Engineer: How does a helical minibinder grip a sheet where hydrophobic side chains lie among charges of both signs? The target is a galectin.

Target sequence: MAGSFNVPHRTSLPEGIRVGTVLRIRGLVPDKAGRFYVNLLCSEEPGSDAALHFNPRLDESTVVFNSLERGTWGAEERGSGIPFQRGQPFDVLLIATEDGFKAVIADSEYHHFRYRIPPGRVRALEVGGDLQLELVKIF

Starting binder: MSPEEAEREFRELLREFVGEAMRRLERAAREGDARAFEKYAGRVAELYELAKNIFLKQLAASQ

Co-folded model of the target and the binder:
Amino acid sequence: MAGSFNVPHRTSLPEGIRVGTVLRIRGLVPDKAGRFYVNLLCSEEPGSDAALHFNPRLDESTVVFNSLERGTWGAEERGSGIPFQRGQPFDVLLIATEDGFKAVIADSEYHHFRYRIPPGRVRALEVGGDLQLELVKIF
Amino acid sequence: MSPEEAEREFRELLREFVGEAMRRLERAAREGDARAFEKYAGRVAELYELAKNIFLKQLAASQ
């Protein structure tokens, strides 16, 4: 992905996500940030299911992980602590493993979100909310 | 972290991050596809750096 990044930003993933896929999101948390998100969406249409909603919440001092199926949020999972700071850059890796998405933030494993929706159904990556987006890369 | 655990953890990081890209690189070499080879060689290098940084962080935390 090249060029300037406006948020919300979307990248198509027409072949979904396979074991071994690595998503890297880098950016800056603004001084007045509340929260931002990375969604792994099952379609490019409005109202899409989300295989993963990855949601750092500066305003709640945690990161929330969830899924969205037919308009209904699943059970929230929350990691320990908030590895983001207002005014500071961040580097997030989301790795598709055999049984879930592993979130590594600032080079430290933060949380493992077991699959609720098969990752092969993912069709788009969306990043939005309170952030300055600097890099989105799919390996 | 024991030497055996450290070695196992690093091997697992390499498998998770680099494994698929390495397989694609090896396929490109077998097929003589120079463009794909260059692409995957670069990707392997980047993913290795990511795995390395994570491992170094784990080592520091284990002291």

Analyst: It has to cover the greasy surface while accommodating those charges. Every structure here, and every gain, loss or lack of change, is computed rather than measured.

Engineer: Binder Arg43, in helix 2, rests against target Phe139. What does Arg43His do?

Analyst: It is predicted to be strongly advantageous and becomes the running best. Histidine keeps the Phe139 contact, while binder Leu50 loses its own. A compact ring may suit that spot, but the contacts don't explain so large a gain.

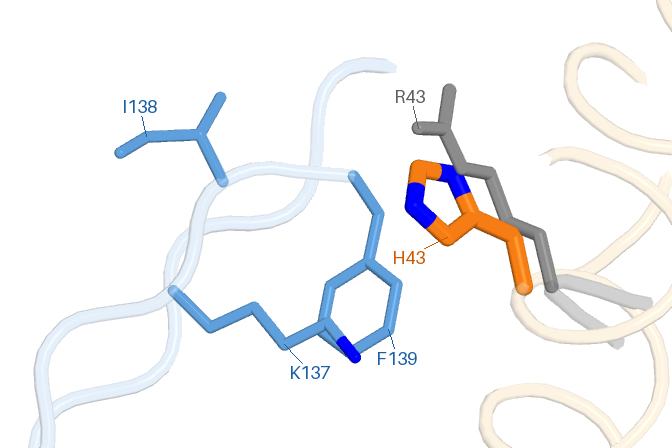
Arg43His beside target Lys137 and Phe139, with the old side chain gray, the new one orange and target residues blue. Throughout, dashed lines are the polar contacts of just the one model drawn; the text goes by what most predictions agree on, which may be fewer bonds.

Engineer: Binder Asn53 grazes target Asp107. What about Asn53Arg?

Analyst: The mutation is predicted to be tolerated, without gain, and is not kept. Arginine forms salt bridges with target Asp91 and Asp107, but repulsion from target Arg24 may offset them.

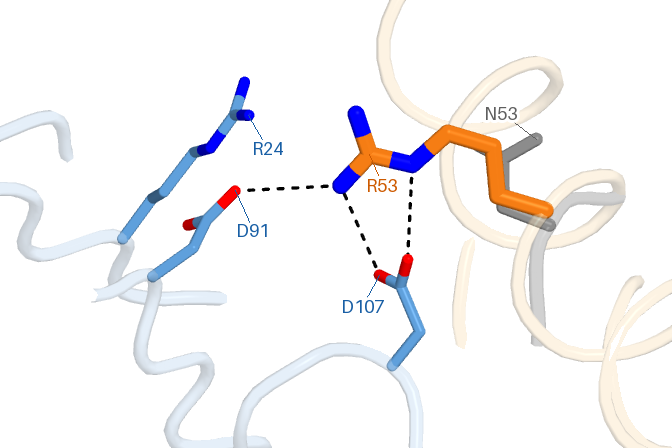
Asn53Arg with target Arg24, Asp91 and Asp107.

Engineer: Suppose Asn53Arg comes with Glu20Arg. Binder Glu20, in helix 1, pairs with target Arg18 and lies against Gly20.

Analyst: Together they are predicted to be advantageous, and both join the running best. Arg20 touches target Arg18 and Gly20, Arg53 makes the same bridges as before, and binder Arg24 no longer sits near target Arg18. Since Asn53Arg alone is neutral, Glu20Arg probably matters, perhaps by easing that repulsion, though it may need its partner.

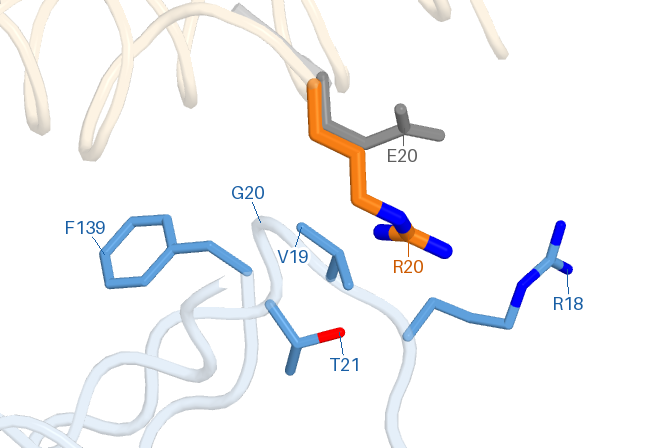
Glu20Arg with target Arg18, Gly20 and Phe139.

Engineer: Binder Glu12, in helix 1, has no steady target contact. How does Glu12Arg fare?

Analyst: It is predicted to be tolerated, leaving the running best unchanged. Arg12 approaches the like charge of target Lys102, and binder Arg15 loses a salt bridge to target Glu98, apparently at little cost.

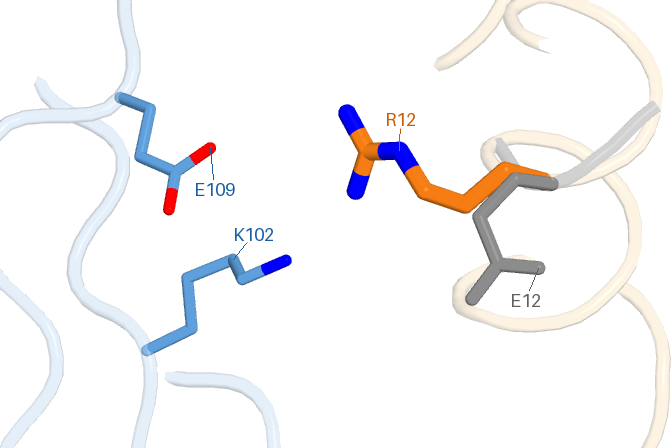
Glu12Arg with target Lys102 and Glu109.

Engineer: And Leu47Tyr? That helix 2 leucine nestles against target Val22 and Phe139.

Analyst: This mutant is predicted to be severely damaging and is dropped. No reliable bound arrangement emerges. A larger ring with a hydroxyl may fit poorly on that hydrophobic patch.

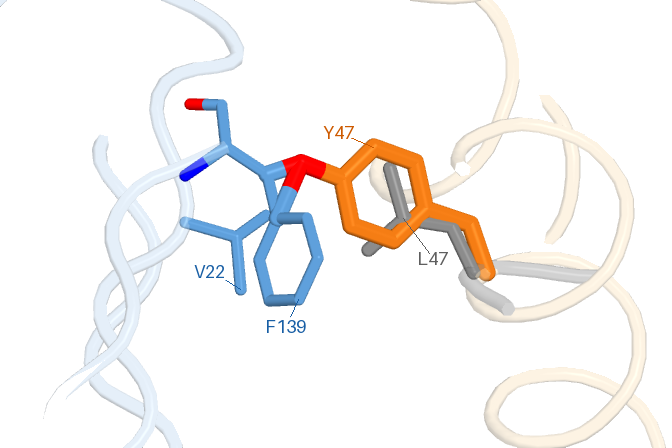
Leu47Tyr with target Val22 and Phe139.

Engineer: What if His43Asp replaces the binder histidine lying on target Phe139?

Analyst: That is predicted to be tolerated, and histidine stays. Aspartate still touches Phe139 and adds a salt bridge to target Lys137. A ring thus seems unnecessary; the original arginine may have suffered from its length or its positive charge near Lys137.

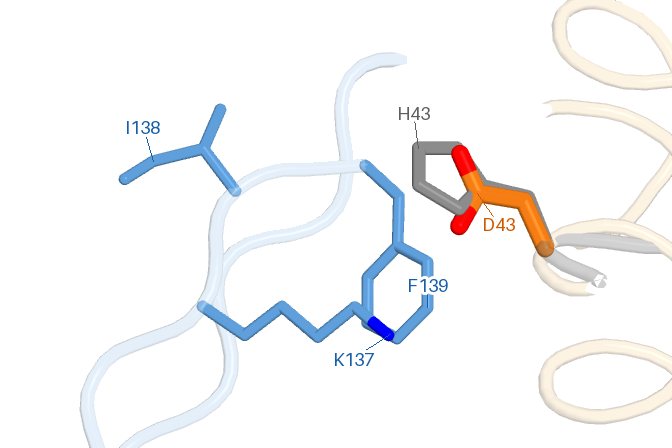
His43Asp with target Lys137, Ile138 and Phe139.

Engineer: Binder Glu16 pairs with target Lys102, and binder Arg24 brushes target Phe139. What about Glu16Asp with Arg24Lys?

Analyst: The pair is predicted to be neutral and is not carried forward. Both contacts persist, plausibly because both charges do, although binder Arg15 loses its bridge to target Glu98.

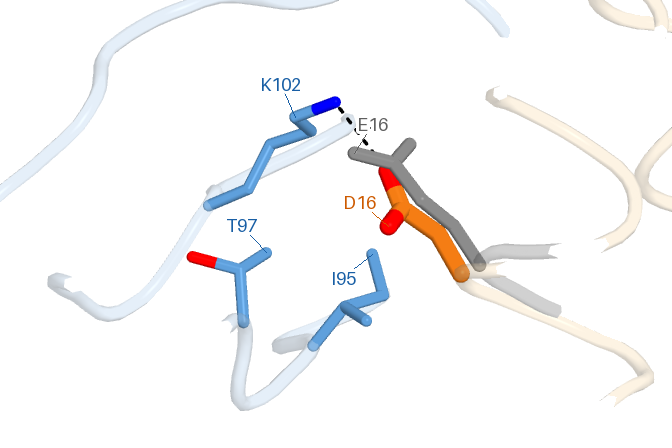
Glu16Asp with target Ile95, Thr97 and Lys102.

Engineer: Now take Arg24Leu at that same lightly engaged binder position, plus Arg53Tyr. Arg53 bridges target Asp91 and Asp107.

Analyst: These are predicted to be very damaging, so both arginines remain. The mutant cannot be placed on the target with confidence. Losing the bridges could contribute, but the earlier asparagine manages without them, and neither mutation is isolated.

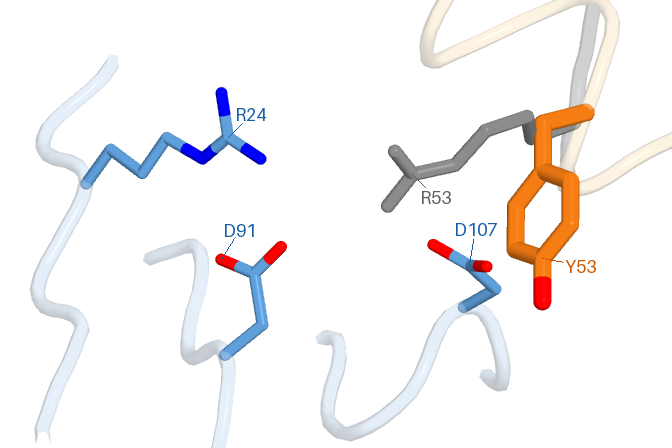
Arg53Tyr laid onto the earlier design's pose, with target Arg24, Asp91 and Asp107.

Engineer: Binder Phe17 covers target Leu93 and Ile95. Binder Glu46 bridges target Arg24 and Lys137 and touches Phe139. What happens with Phe17Trp and Glu46Leu?

Analyst: A heavily damaging effect is predicted, and neither is kept. There is no dependable complex to inspect. Tryptophan may be too bulky, and leucine cannot form salt bridges, but either could be responsible.

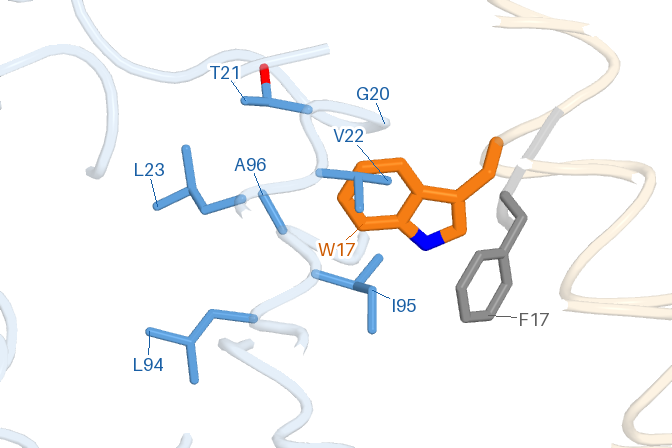
Phe17Trp laid onto the earlier design's pose, with target Gly20, Val22 and Ile95.

Engineer: What about Glu46Ile alone, replacing that partner of target Arg24 and Lys137?

Analyst: It is predicted to be severely damaging, so glutamate stays. The binder's placement becomes uncertain. This suggests that the two positive residues need an acidic partner, though isoleucine's branching may also suit the helix less well.

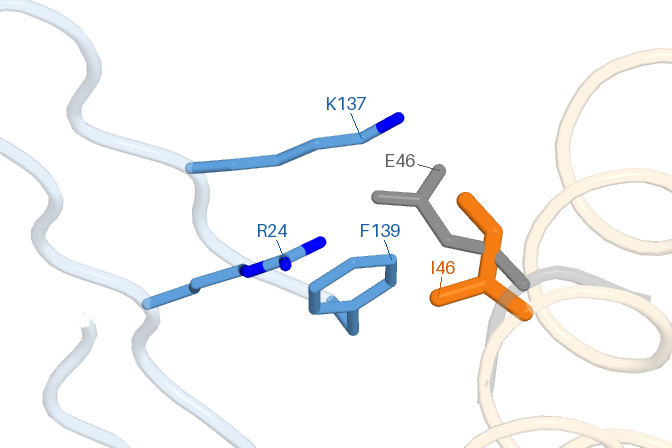
Glu46Ile laid onto the earlier design's pose, with target Arg24, Lys137 and Phe139.

Engineer: Consider Arg20Trp with Leu47Val. The arginine touches target Arg18 and Gly20, and the leucine target Val22 and Phe139.

Analyst: The combination is predicted to be highly damaging and is discarded. With no trustworthy bound structure, the cause is open: tryptophan might crowd the surface, or valine might fall short of the hydrophobic patch.

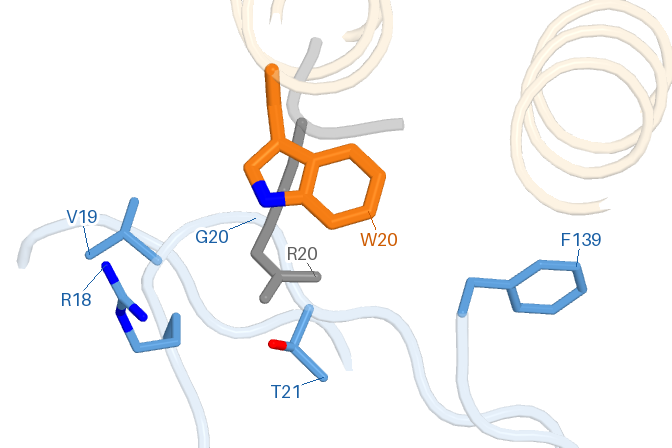
Arg20Trp laid onto the earlier design's pose, with target Arg18, Gly20 and Phe139.

Engineer: And Phe17Tyr with Arg53Met? They replace the ring on target Leu93 and Ile95 and the partner of target Asp91 and Asp107.

Analyst: Predictions rate this mutant strongly damaging, and the running best holds. Tyr17 keeps Ile95 but loses Leu93, Met53 only skims Asp107, and binder Arg15 loses its bridge to target Glu98. A hydroxyl on a greasy surface and the missing charge pairs may both contribute.

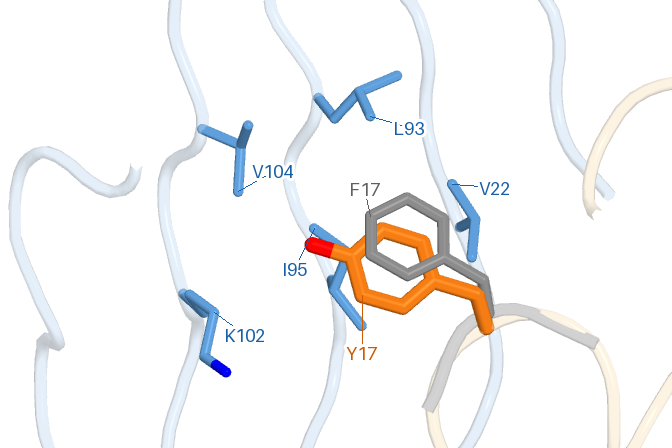
Phe17Tyr with target Val22, Leu93, Ile95 and Val104.

Engineer: Binder Ile54, in helix 2, contacts target Val104 and Asp107. How about Ile54Tyr?

Analyst: Tyrosine is predicted to be tolerated but is not adopted. It keeps both contacts and reaches target Ser108 and Glu109, while binder Glu16 picks up target Thr97. Touching more residues need not improve a design.

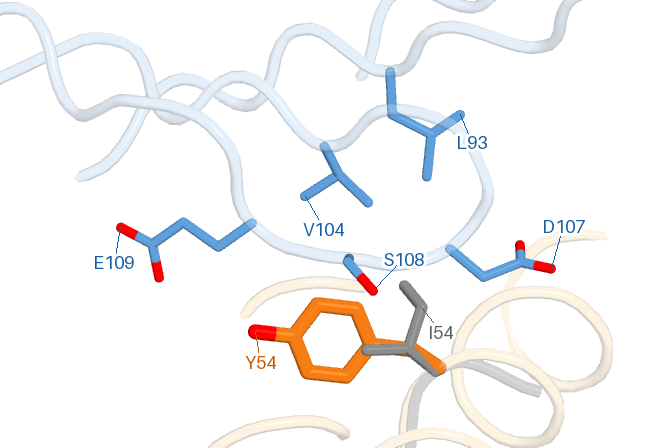
Ile54Tyr with target Val104, Asp107, Ser108 and Glu109.

Engineer: What if Ile54Val shortens that same side chain, alongside Glu12Arg at the unengaged helix 1 position?

Analyst: This pair is predicted to be advantageous and becomes the running best. Val54 retains only target Asp107, while binder Phe17 gains target Val104. Arg12, though near target Lys102, now bridges target Glu109, which also hydrogen-bonds to binder Gln58 and lies near binder Glu9. Glu12Arg alone is neutral, so the smaller valine may let the binder settle differently, but valine is never examined alone.

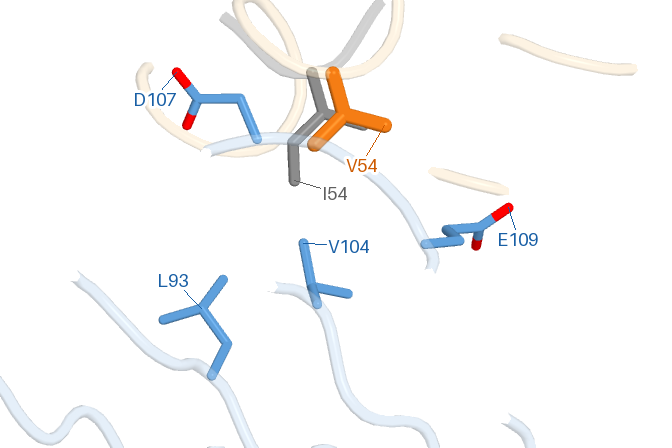
Ile54Val with target Leu93, Val104, Asp107 and Glu109.

Engineer: Binder Phe17 now spans target Leu93, Ile95 and Val104, and Gln58 has that hydrogen bond. What do Phe17Leu and Gln58Lys do?

Analyst: They are predicted to be tolerated, with no benefit, and are left out. Leu17 lies against target Val22 and Ile95, and Lys58 forms a salt bridge with target Glu109. Position 17 may need hydrophobicity more than a ring, unless one mutation masks the other's cost.

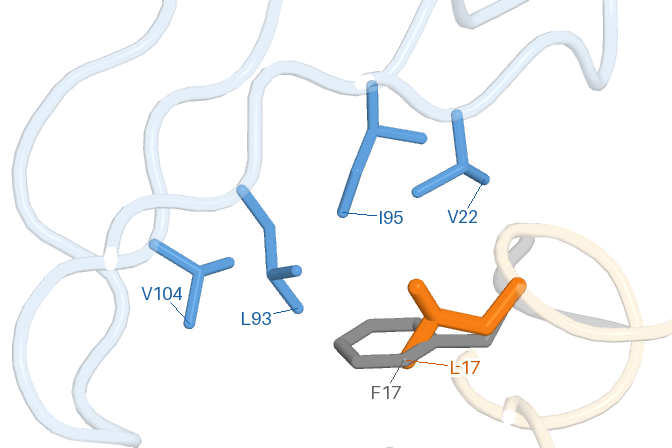
Phe17Leu with target Val22, Leu93, Ile95 and Val104.

Engineer: With binder His43 still on target Phe139, how does His43Asp fare in this background?

Analyst: A neutral effect is again predicted, so histidine remains. Aspartate keeps Phe139 and pairs with target Lys137, a bridge that may only repay the cost of shedding water.

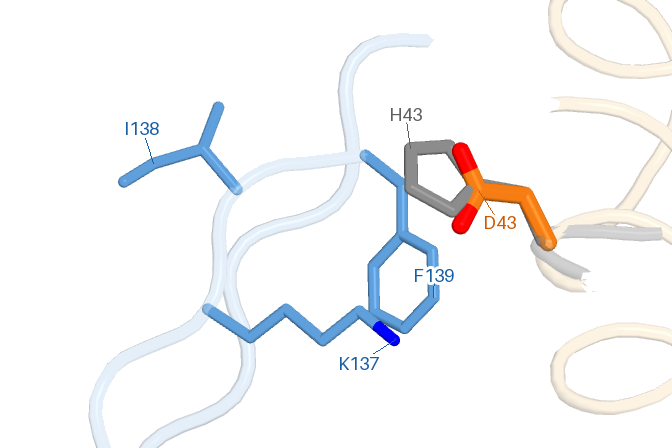
His43Asp with target Lys137, Ile138 and Phe139.

Engineer: Which design is best overall?

Analyst: The one carrying Glu12Arg, Glu20Arg, Arg43His, Asn53Arg and Ile54Val. It is predicted to be far better than the start, with a confidently modelled interface.

Its sequence: MSPEEAEREFRRLLREFVGRAMRRLERAAREGDARAFEKYAGHVAELYELAKRVFLKQLAASQ

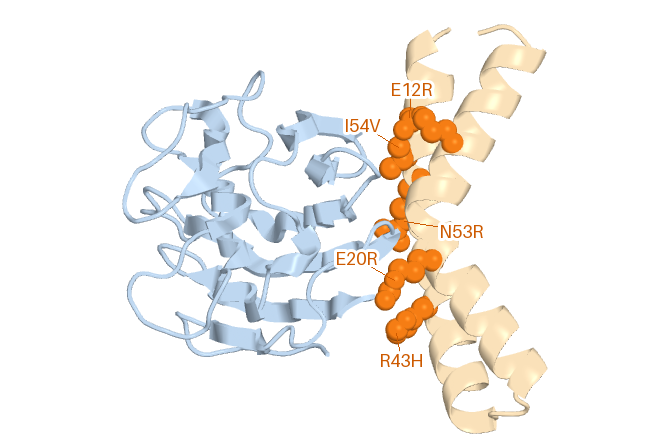
The final complex, with the target pale blue, the binder pale orange and side chains that differ from the start as orange spheres.

Engineer: What does this target want from a binder?

Analyst: The predictions favor a hydrophobic center: binder Phe17, or possibly leucine, over target Leu93, Ile95 and Val104, Leu47 on target Val22 and Phe139, and Leu50 on target Leu93. Beside it, they favor glutamate at binder position 46 to meet target Arg24 and Lys137, and histidine or aspartate at 43.

Around the rim, the favored design places an acid at 16 by target Lys102, Arg12 and Gln58 by target Glu109, and Arg20 on target Gly20. Binder Arg53, Val54 and Lys57 lie against target Asp107, although Arg53 no longer makes its earlier salt bridges. The rim gains come in pairs, so keep Arg20 with Arg53, and Arg12 with Val54.

The predictions argue against arginine at 43, tyrosine at 47 and a hydrophobic replacement for Glu46. Tryptophan or tyrosine at 17, tryptophan at 20, leucine at 24, valine at 47, and tyrosine or methionine at 53 are suspect too, but only on the evidence of double mutants.